The target is a cyclase family protein with this sequence: MTGDQDRRMSQLLAGSPKNWGRWGPNDQVGALNFLTNAEVLRGVRAIRQGKVITCGELIASPTGDPIFPSRTQPKRSNTQDRGDYDSGRLKPLPGGAQYADDQITMFLQGSTQYDALGHVWYEDQIWNGYPASETIGGMNKASIEPIAERGIVGRGVLLDMAAYKGKFALEKGDTLGLEDILGAAKKQGVTIEKHDVLCMRIGFLQLLHTQGPQKFYADFNEPGMIYSPELVDWFHKMEIPALCTDTISNEMDFDPETGMQVTLHCALMRNLGITFNEICNFEALAKDCHADGQWDFLYVAAPLKVHQGTGSPVNVVAIK

The starting minibinder has this sequence: SYTFAEILSNMTKEQLESYLSELQFQLRELRRLSGDDPSDMEQINIRVIERRIEKVEEALAAL

Here is the predicted structure of the unmutated complex.
């Protein structure tokens, strides 16, 4: 007897657009191909003051990192320090110099991060139609490595969705759609242009930072965008190269109508090649944008060049 | 917005059983990787997965 196969993702997305083959059969960077040299220069023109604002979360935070619940926390430890010289385990280098070293163990999908395009799939195919067997033992196609080699630089636009809704932060289960995106842009007086890196402040990390991890994870249902055909078509038409939010998955955890997870990962990342930048901290950037009314900036992200990696930590830089 | 229980109520028995199997795998791996002395935050994350398992088991029992 054949077992039941859950084909709801295939059924839902059967008519959804794909960018597969748009940049050839061997492409591994997807929608980042839209970020041409001209787009980098367009991003540079958003710099008005030379302000540098970083959007990374602290890795291995003493109060816990805001990661997907099935992943382990980053662990940093010293391998040597002053104590090893004090105890006599180590002697100074010739000339008398001493040093400290450390190491970290973490999920590449932990903390502020970029996903590899091969991170999520359905129907046994990752980005650009590569077979999902390419992920076995190490990601041989559509890993983070080609994305990291290229880097992500262009014009970023921040939408403060919490402020648009009149809230300090969106709450568990709150949903966003295309109408909210367009409305927030209008209210902020910023135009979302083709090839813009779209950044959205949900504010949800503030629950962790102000009320702690027990409150943050209680009845966990991260707020965010929900799937609709018109939302996906808009991302496709606008040729958005990357989606960046301050939430763990850039979308609501469960689709409230279908009960499926990662629908926008499938529709936007797997099918359109849009890279996801997750767990950004947009509080400092949003504060600055509210203060001067400028919502665009040069977006700079340099994921680590991790061989065969499924993702990479990143400390995003906004320059405005 | 929908509660997690409401989302589960729309799943078939086979979908719930498949999801339960996935959650059980996630829990085993999370415990293995966290080790014998998990941090406070790791214990919180383990409890999140445990509570999702409980909710799925409740949904299955109601069928």

All structures and effects described here are computed predictions, with none measured by experiment.

## Along the third helix

What happens if the binder takes N to L at position 45, V to M at 48 and R to Y at 52? The variant scores below the starting design, which remains the template, the best design so far. Binder N45 and V48 rest on target P69, and R52 forms a salt bridge with target D253. Tyrosine cannot keep that bridge, but with no reliable placement for the variant, the cause is uncertain.

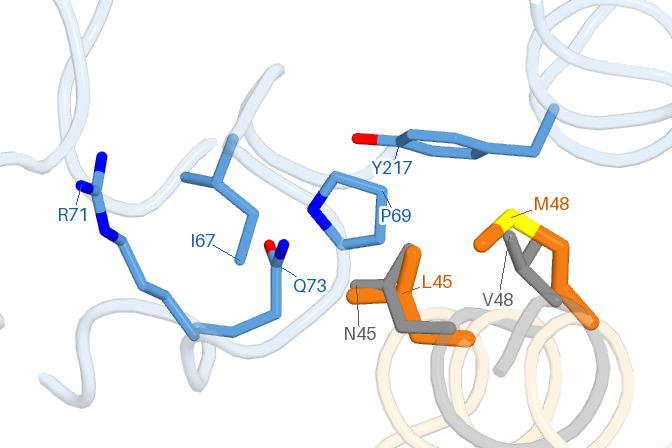
N to L at 45 and V to M at 48, with old side chains gray, new ones orange and target residues, including P69 and Y217, blue. Throughout, dashed lines are the polar contacts of just the one model drawn; a bond that most other predictions lack is treated as absent in the text.

## Two tryptophans

How about Y to W at position 19 and N to W at 45? The predicted effect is strongly negative. Binder Y19 lies against target F254, and N45 against target P69. Either tryptophan might crowd its site, though the model offers no trustworthy complex to check.

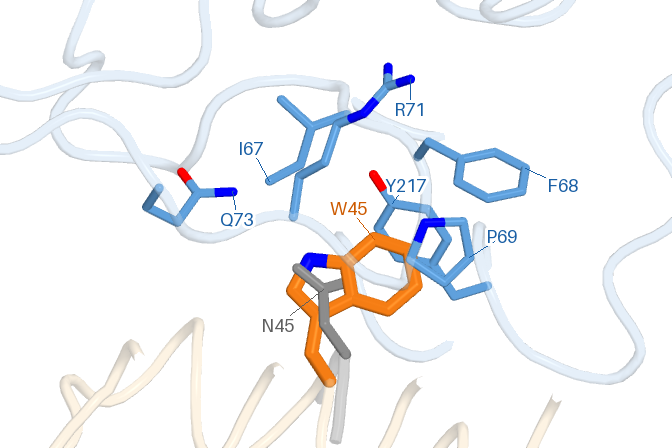
N to W at 45, with target I67, P69 and Y217.

## Positions 1, 42 and 57

Do S to G at position 1, E to D at 42 and E to R at 57 matter? The variant scores about level, and the template stays. Binder G1 only grazes target G173. The shorter D42 trades a salt bridge with target K75 for a hydrogen bond to target Q73's backbone, perhaps an even exchange. Position 57 has no lasting target contact either way.

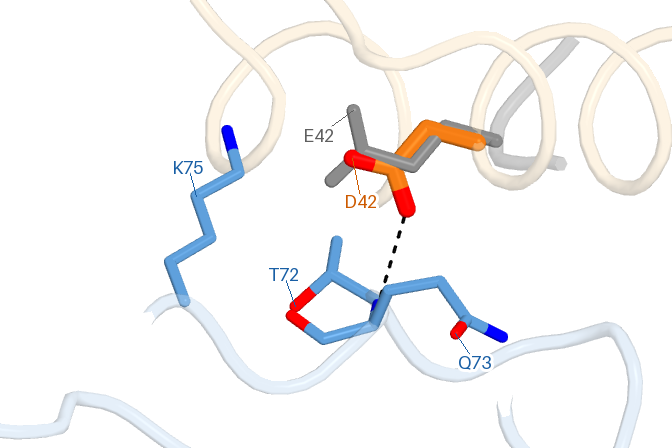
E to D at 42, with target T72, Q73 and K75.

## A branch and a ring

What follows from L to I at position 33 and I to Y at 49? The model finds binding less likely. Binder L33 sits against target T72 and F107, and I49 against target P69 and S70. The new shapes may fit poorly, but no dependable structure shows which matters.

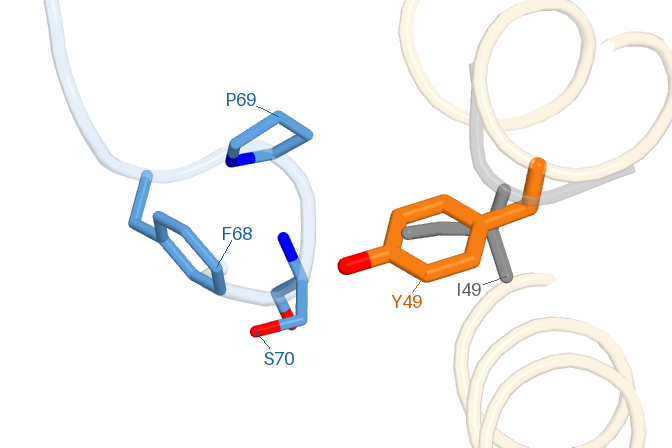
I to Y at 49, with target F68, P69 and S70.

## Two tyrosines and a valine

And L to Y at position 33, E to Y at 42 and N to V at 45? This variant scores far below the template and cannot be placed confidently. It removes the charge pairing binder E42 with target K75 and alters the side chains facing target F107 and P69. Any of these could contribute.

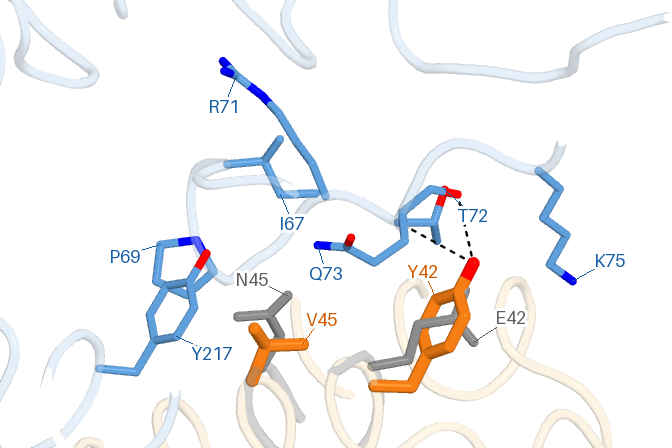
E to Y at 42 and N to V at 45, with target P69, Q73 and K75.

## Positions 1 and 42

What do S to G at position 1 and E to D at 42 do by themselves? The prediction hardly moves, and neither is kept. Binder D42 again bonds to target Q73's backbone in place of the K75 bridge, while G1 barely reaches the target. The earlier arginine at 57 apparently mattered little.

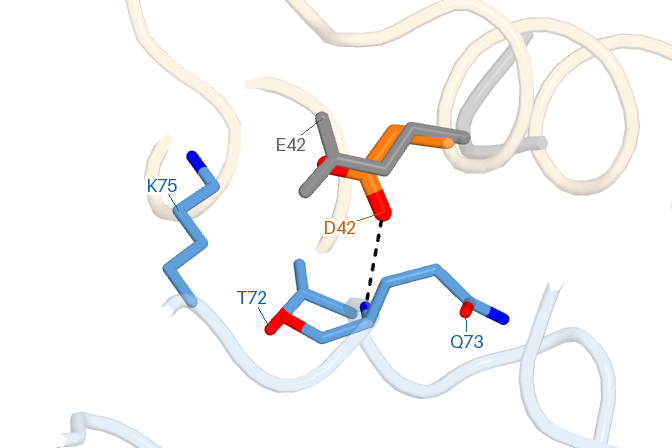
E to D at 42, beside target T72, Q73 and K75.

## One tyrosine out, another in

What about Y to E at position 2 and I to Y at 44? The predicted effect is negative. Binder Y2 leans on target P256, and I44 on target P213, Q214 and Y217. Glutamate may suit a proline surface poorly, or tyrosine may be too bulky at 44. The modelled complex is too uncertain to tell.

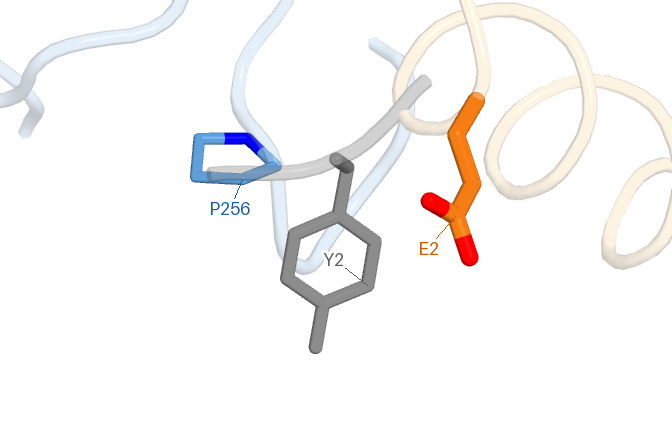
Y to E at 2, laid onto the earlier design's pose, with target P256.

## Along the second helix

How does the model respond to Q to M at position 15 and L to H at 30? It finds the variant more likely to bind, making this the new template. Binder M15 keeps contact with target R8 and adds G259 and M260. Binder H30 still covers target S70 and T72, but also hydrogen-bonds to the backbone of P69 and R71, which leucine's side chain cannot do. Either gain may outweigh the lost bridge between binder R52 and target D253.

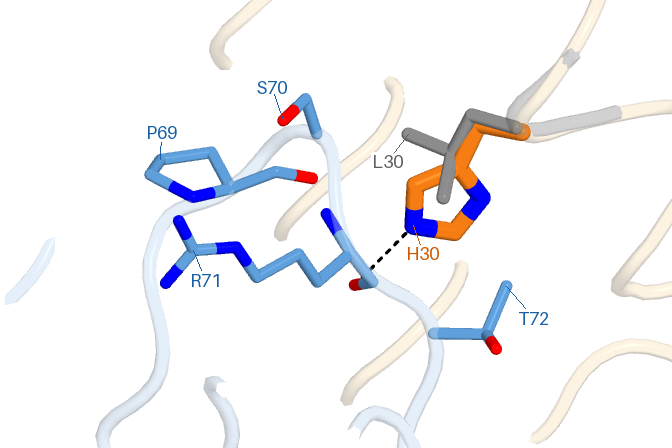
L to H at 30, with target P69, S70, R71 and T72.

## Three rings

Where do M to Y at position 41, I to P at 49 and R to F at 52 lead? The variant lands far below the template, without a credible bound arrangement. Binder M41 nestles among target G64, Q73, P213 and Y217, and R52 now bonds to target F220's backbone. Both interactions are at risk, and proline may distort the helix.

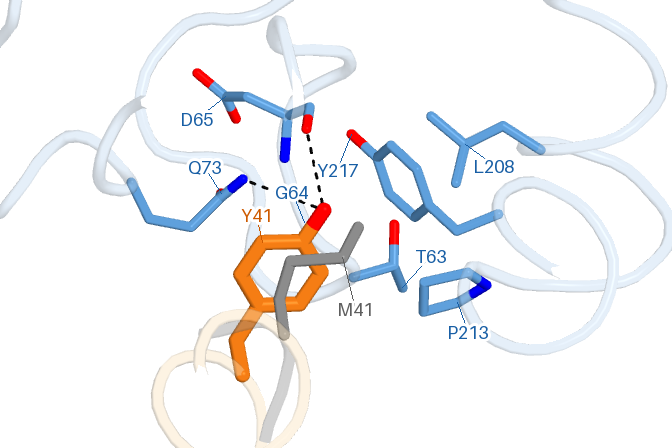
M to Y at 41, with target G64, Q73, P213 and Y217.

## Moving an acid

What if the negative charge moves, through E to L at position 42 and N to D at 45? Binding becomes much less likely, by the model. Leucine cannot replace binder E42's polar bonds to target Q73 and K75, and D45 might bury a charge against target P69. Both are inferences, since the variant's placement is unreliable.

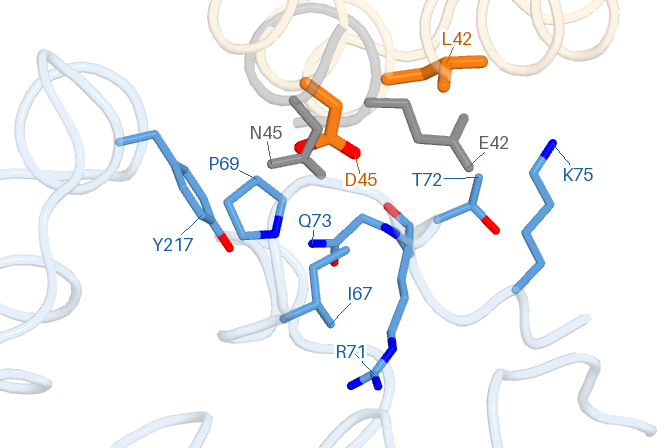
N to D at 45 and E to L at 42, with target P69, Q73 and K75.

## Close chemical relatives

Do Y to F at position 19, E to D at 22 and I to L at 49 register? The predicted effect is positive, and all three enter the template. Binder F19 stays on target F254, suggesting the hydroxyl is dispensable. Binder L49 makes fuller contact with target P69 and S70, while D22 loses a faint touch on target Q261. No single change can take the credit.

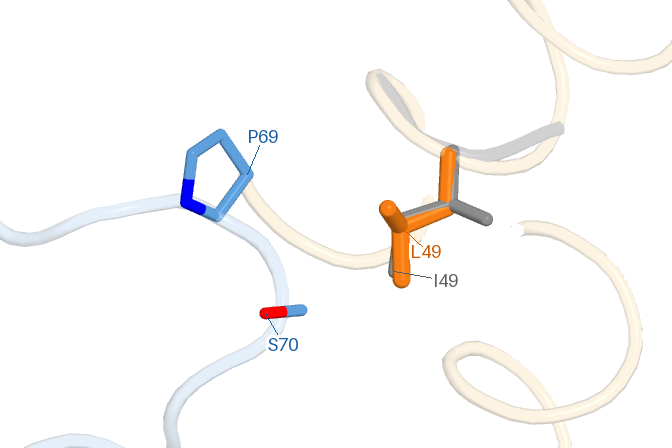
I to L at 49, with target P69 and S70.

## Glycine and histidine

What comes of S to G at position 1 and N to H at 45? The predicted effect is about neutral, so the template stands. Binder H45 adds contacts with target I67 and Y217 and bonds to the backbone of P69 and R71. Losses may offset this: G1 has little contact, and binder E14 loses its bridge to target R8.

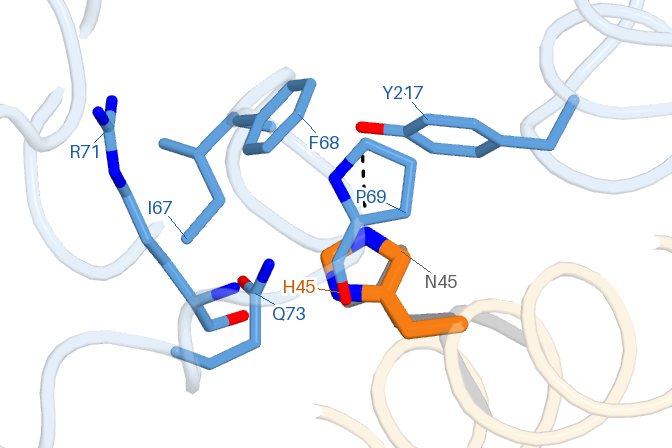
N to H at 45, with target I67, P69, R71 and Y217.

## Proline and aspartate

How do F to P at position 19 and E to D at 42 fare? They score far below the template. Binder P19 still meets target F254, and D42 bonds to target Q73, but binder N10 loses target P256 and E257. Since D42 is tolerated in earlier variants, proline disturbing the second helix is the likelier cause.

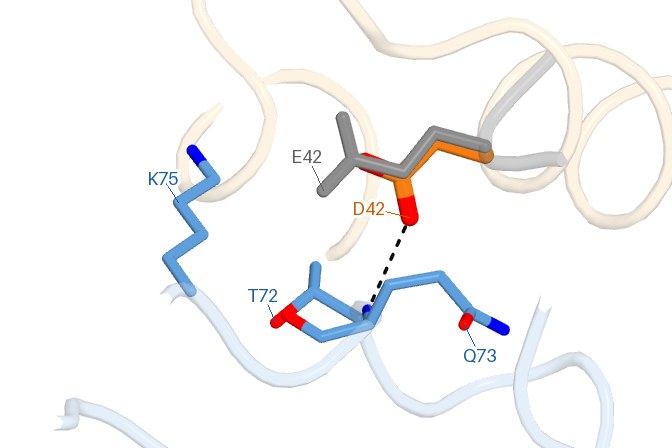
E to D at 42, near target T72, Q73 and K75.

## Positions 14, 33 and 45

What would you expect from E to N at position 14, L to R at 33 and N to G at 45? The model finds binding about as likely, and the template is unchanged. Binder R33 gains hydrogen bonds to target S70 and T72, while G45 gives up most contact. Binder N14 sheds both attraction to target R8 and repulsion from D6. These effects may cancel.

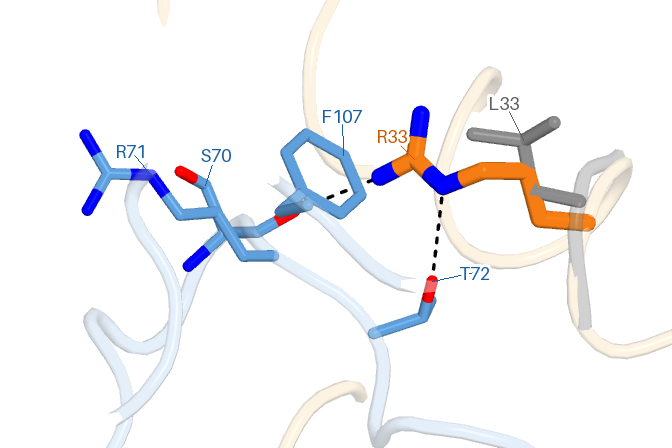
L to R at 33, with target S70, T72 and F107.

## Two aspartates and a histidine

What about T to D at position 12, E to D at 42 and N to H at 45? This variant scores above the template and replaces it. Binder D12 forms a salt bridge with target R8, which threonine only brushes. Binder D42 bonds to target Q73's backbone, and H45 fits against target I67, P69 and Y217, bonding to R71 and Y217. Since D42 and H45 each appear in neutral variants, the gain may come from D12 or the combination.

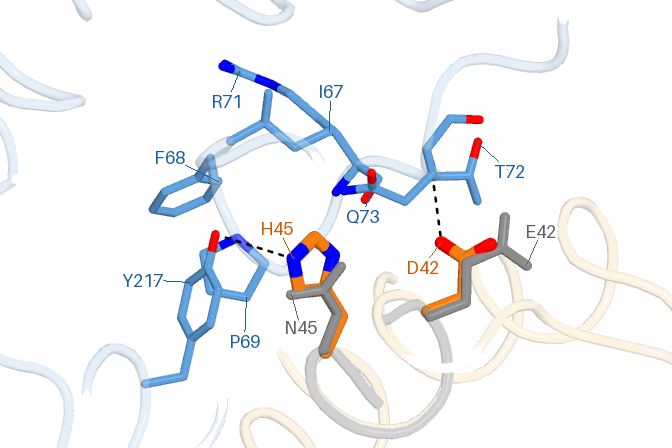
N to H at 45 and E to D at 42, with target P69, R71, Q73 and Y217.

## Moving an arginine

What results from L to R at position 33, D to Q at 42 and R to I at 52? The predicted effect is large and negative. Binder R33 still lies on target T72 and F107, but Q42 loses the bond to target Q73, and I52 the bond to target F220. With R33 tolerated earlier, these losses are the stronger suspects.

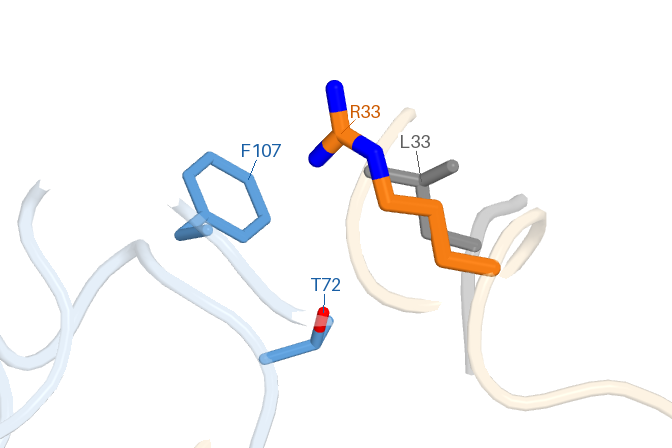
L to R at 33, with target T72 and F107.

## Positions 1 and 49

Do S to G at position 1 and L to I at 49 shift the prediction? The variant scores about the same and is not adopted. Binder G1 loses serine's bond to target K172's backbone, apparently at little cost, and either residue at 49 only skims target P69 and S70.

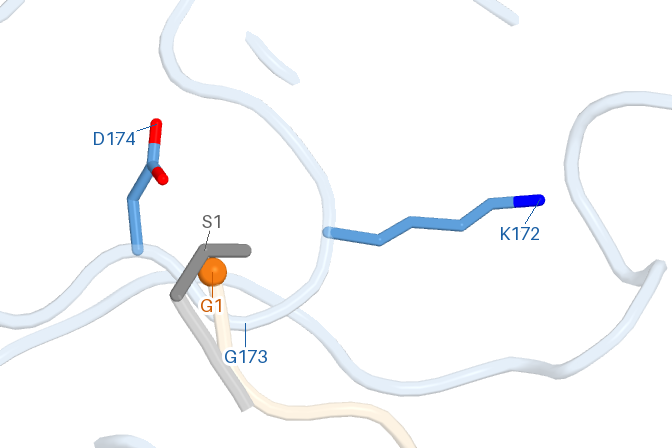
S to G at 1, with target K172, G173 and D174.

## What the predictions favor

The best design scores far above the start and has this sequence: SYTFAEILSNMDKEMLESFLSDLQFQLREHRRLSGDDPSDMDQIHIRVLERRIEKVEEALAAL

It carries T to D at position 12, Q to M at 15, Y to F at 19, E to D at 22, L to H at 30, E to D at 42, N to H at 45 and I to L at 49.

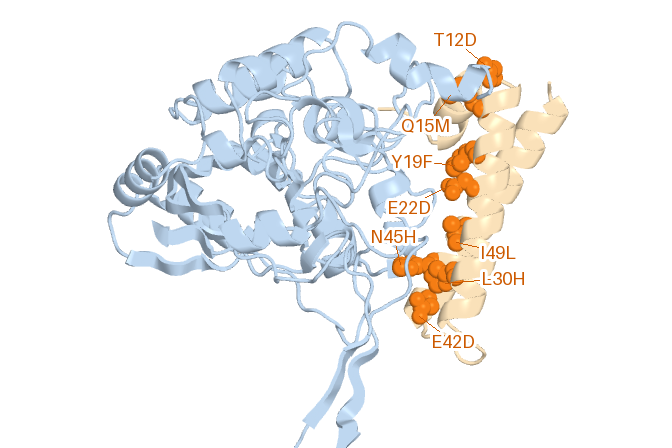
The final complex, with the target pale blue, the binder pale orange and side chains that differ from the start as orange spheres.

The predictions favor side chains that both cover the target loop from I67 to Q73 and hydrogen-bond to its backbone: histidines at binder positions 30 and 45, and an acid at 42. Nonpolar binder residues carry much of the rest, with 41, 44 and 48 around target Y217, positions 4, 7, 11 and 19 on target F254, and methionine at 15 beside target M260. The favored design also has tyrosine at 2 on target P256, aspartate at 12 facing target R8, and arginine at 52 reaching target F220's backbone.

Binder positions 1 and 57 appear tolerant, and 49 accepts leucine or isoleucine. The predictions disfavor variants with proline in the helices, bulky aromatics at 41, 44 or 49, or leucine, valine, tryptophan or aspartate at 45, as well as those lacking the acid at 42 or arginine at 52. Because these changes come in groups, each individual preference remains an inference.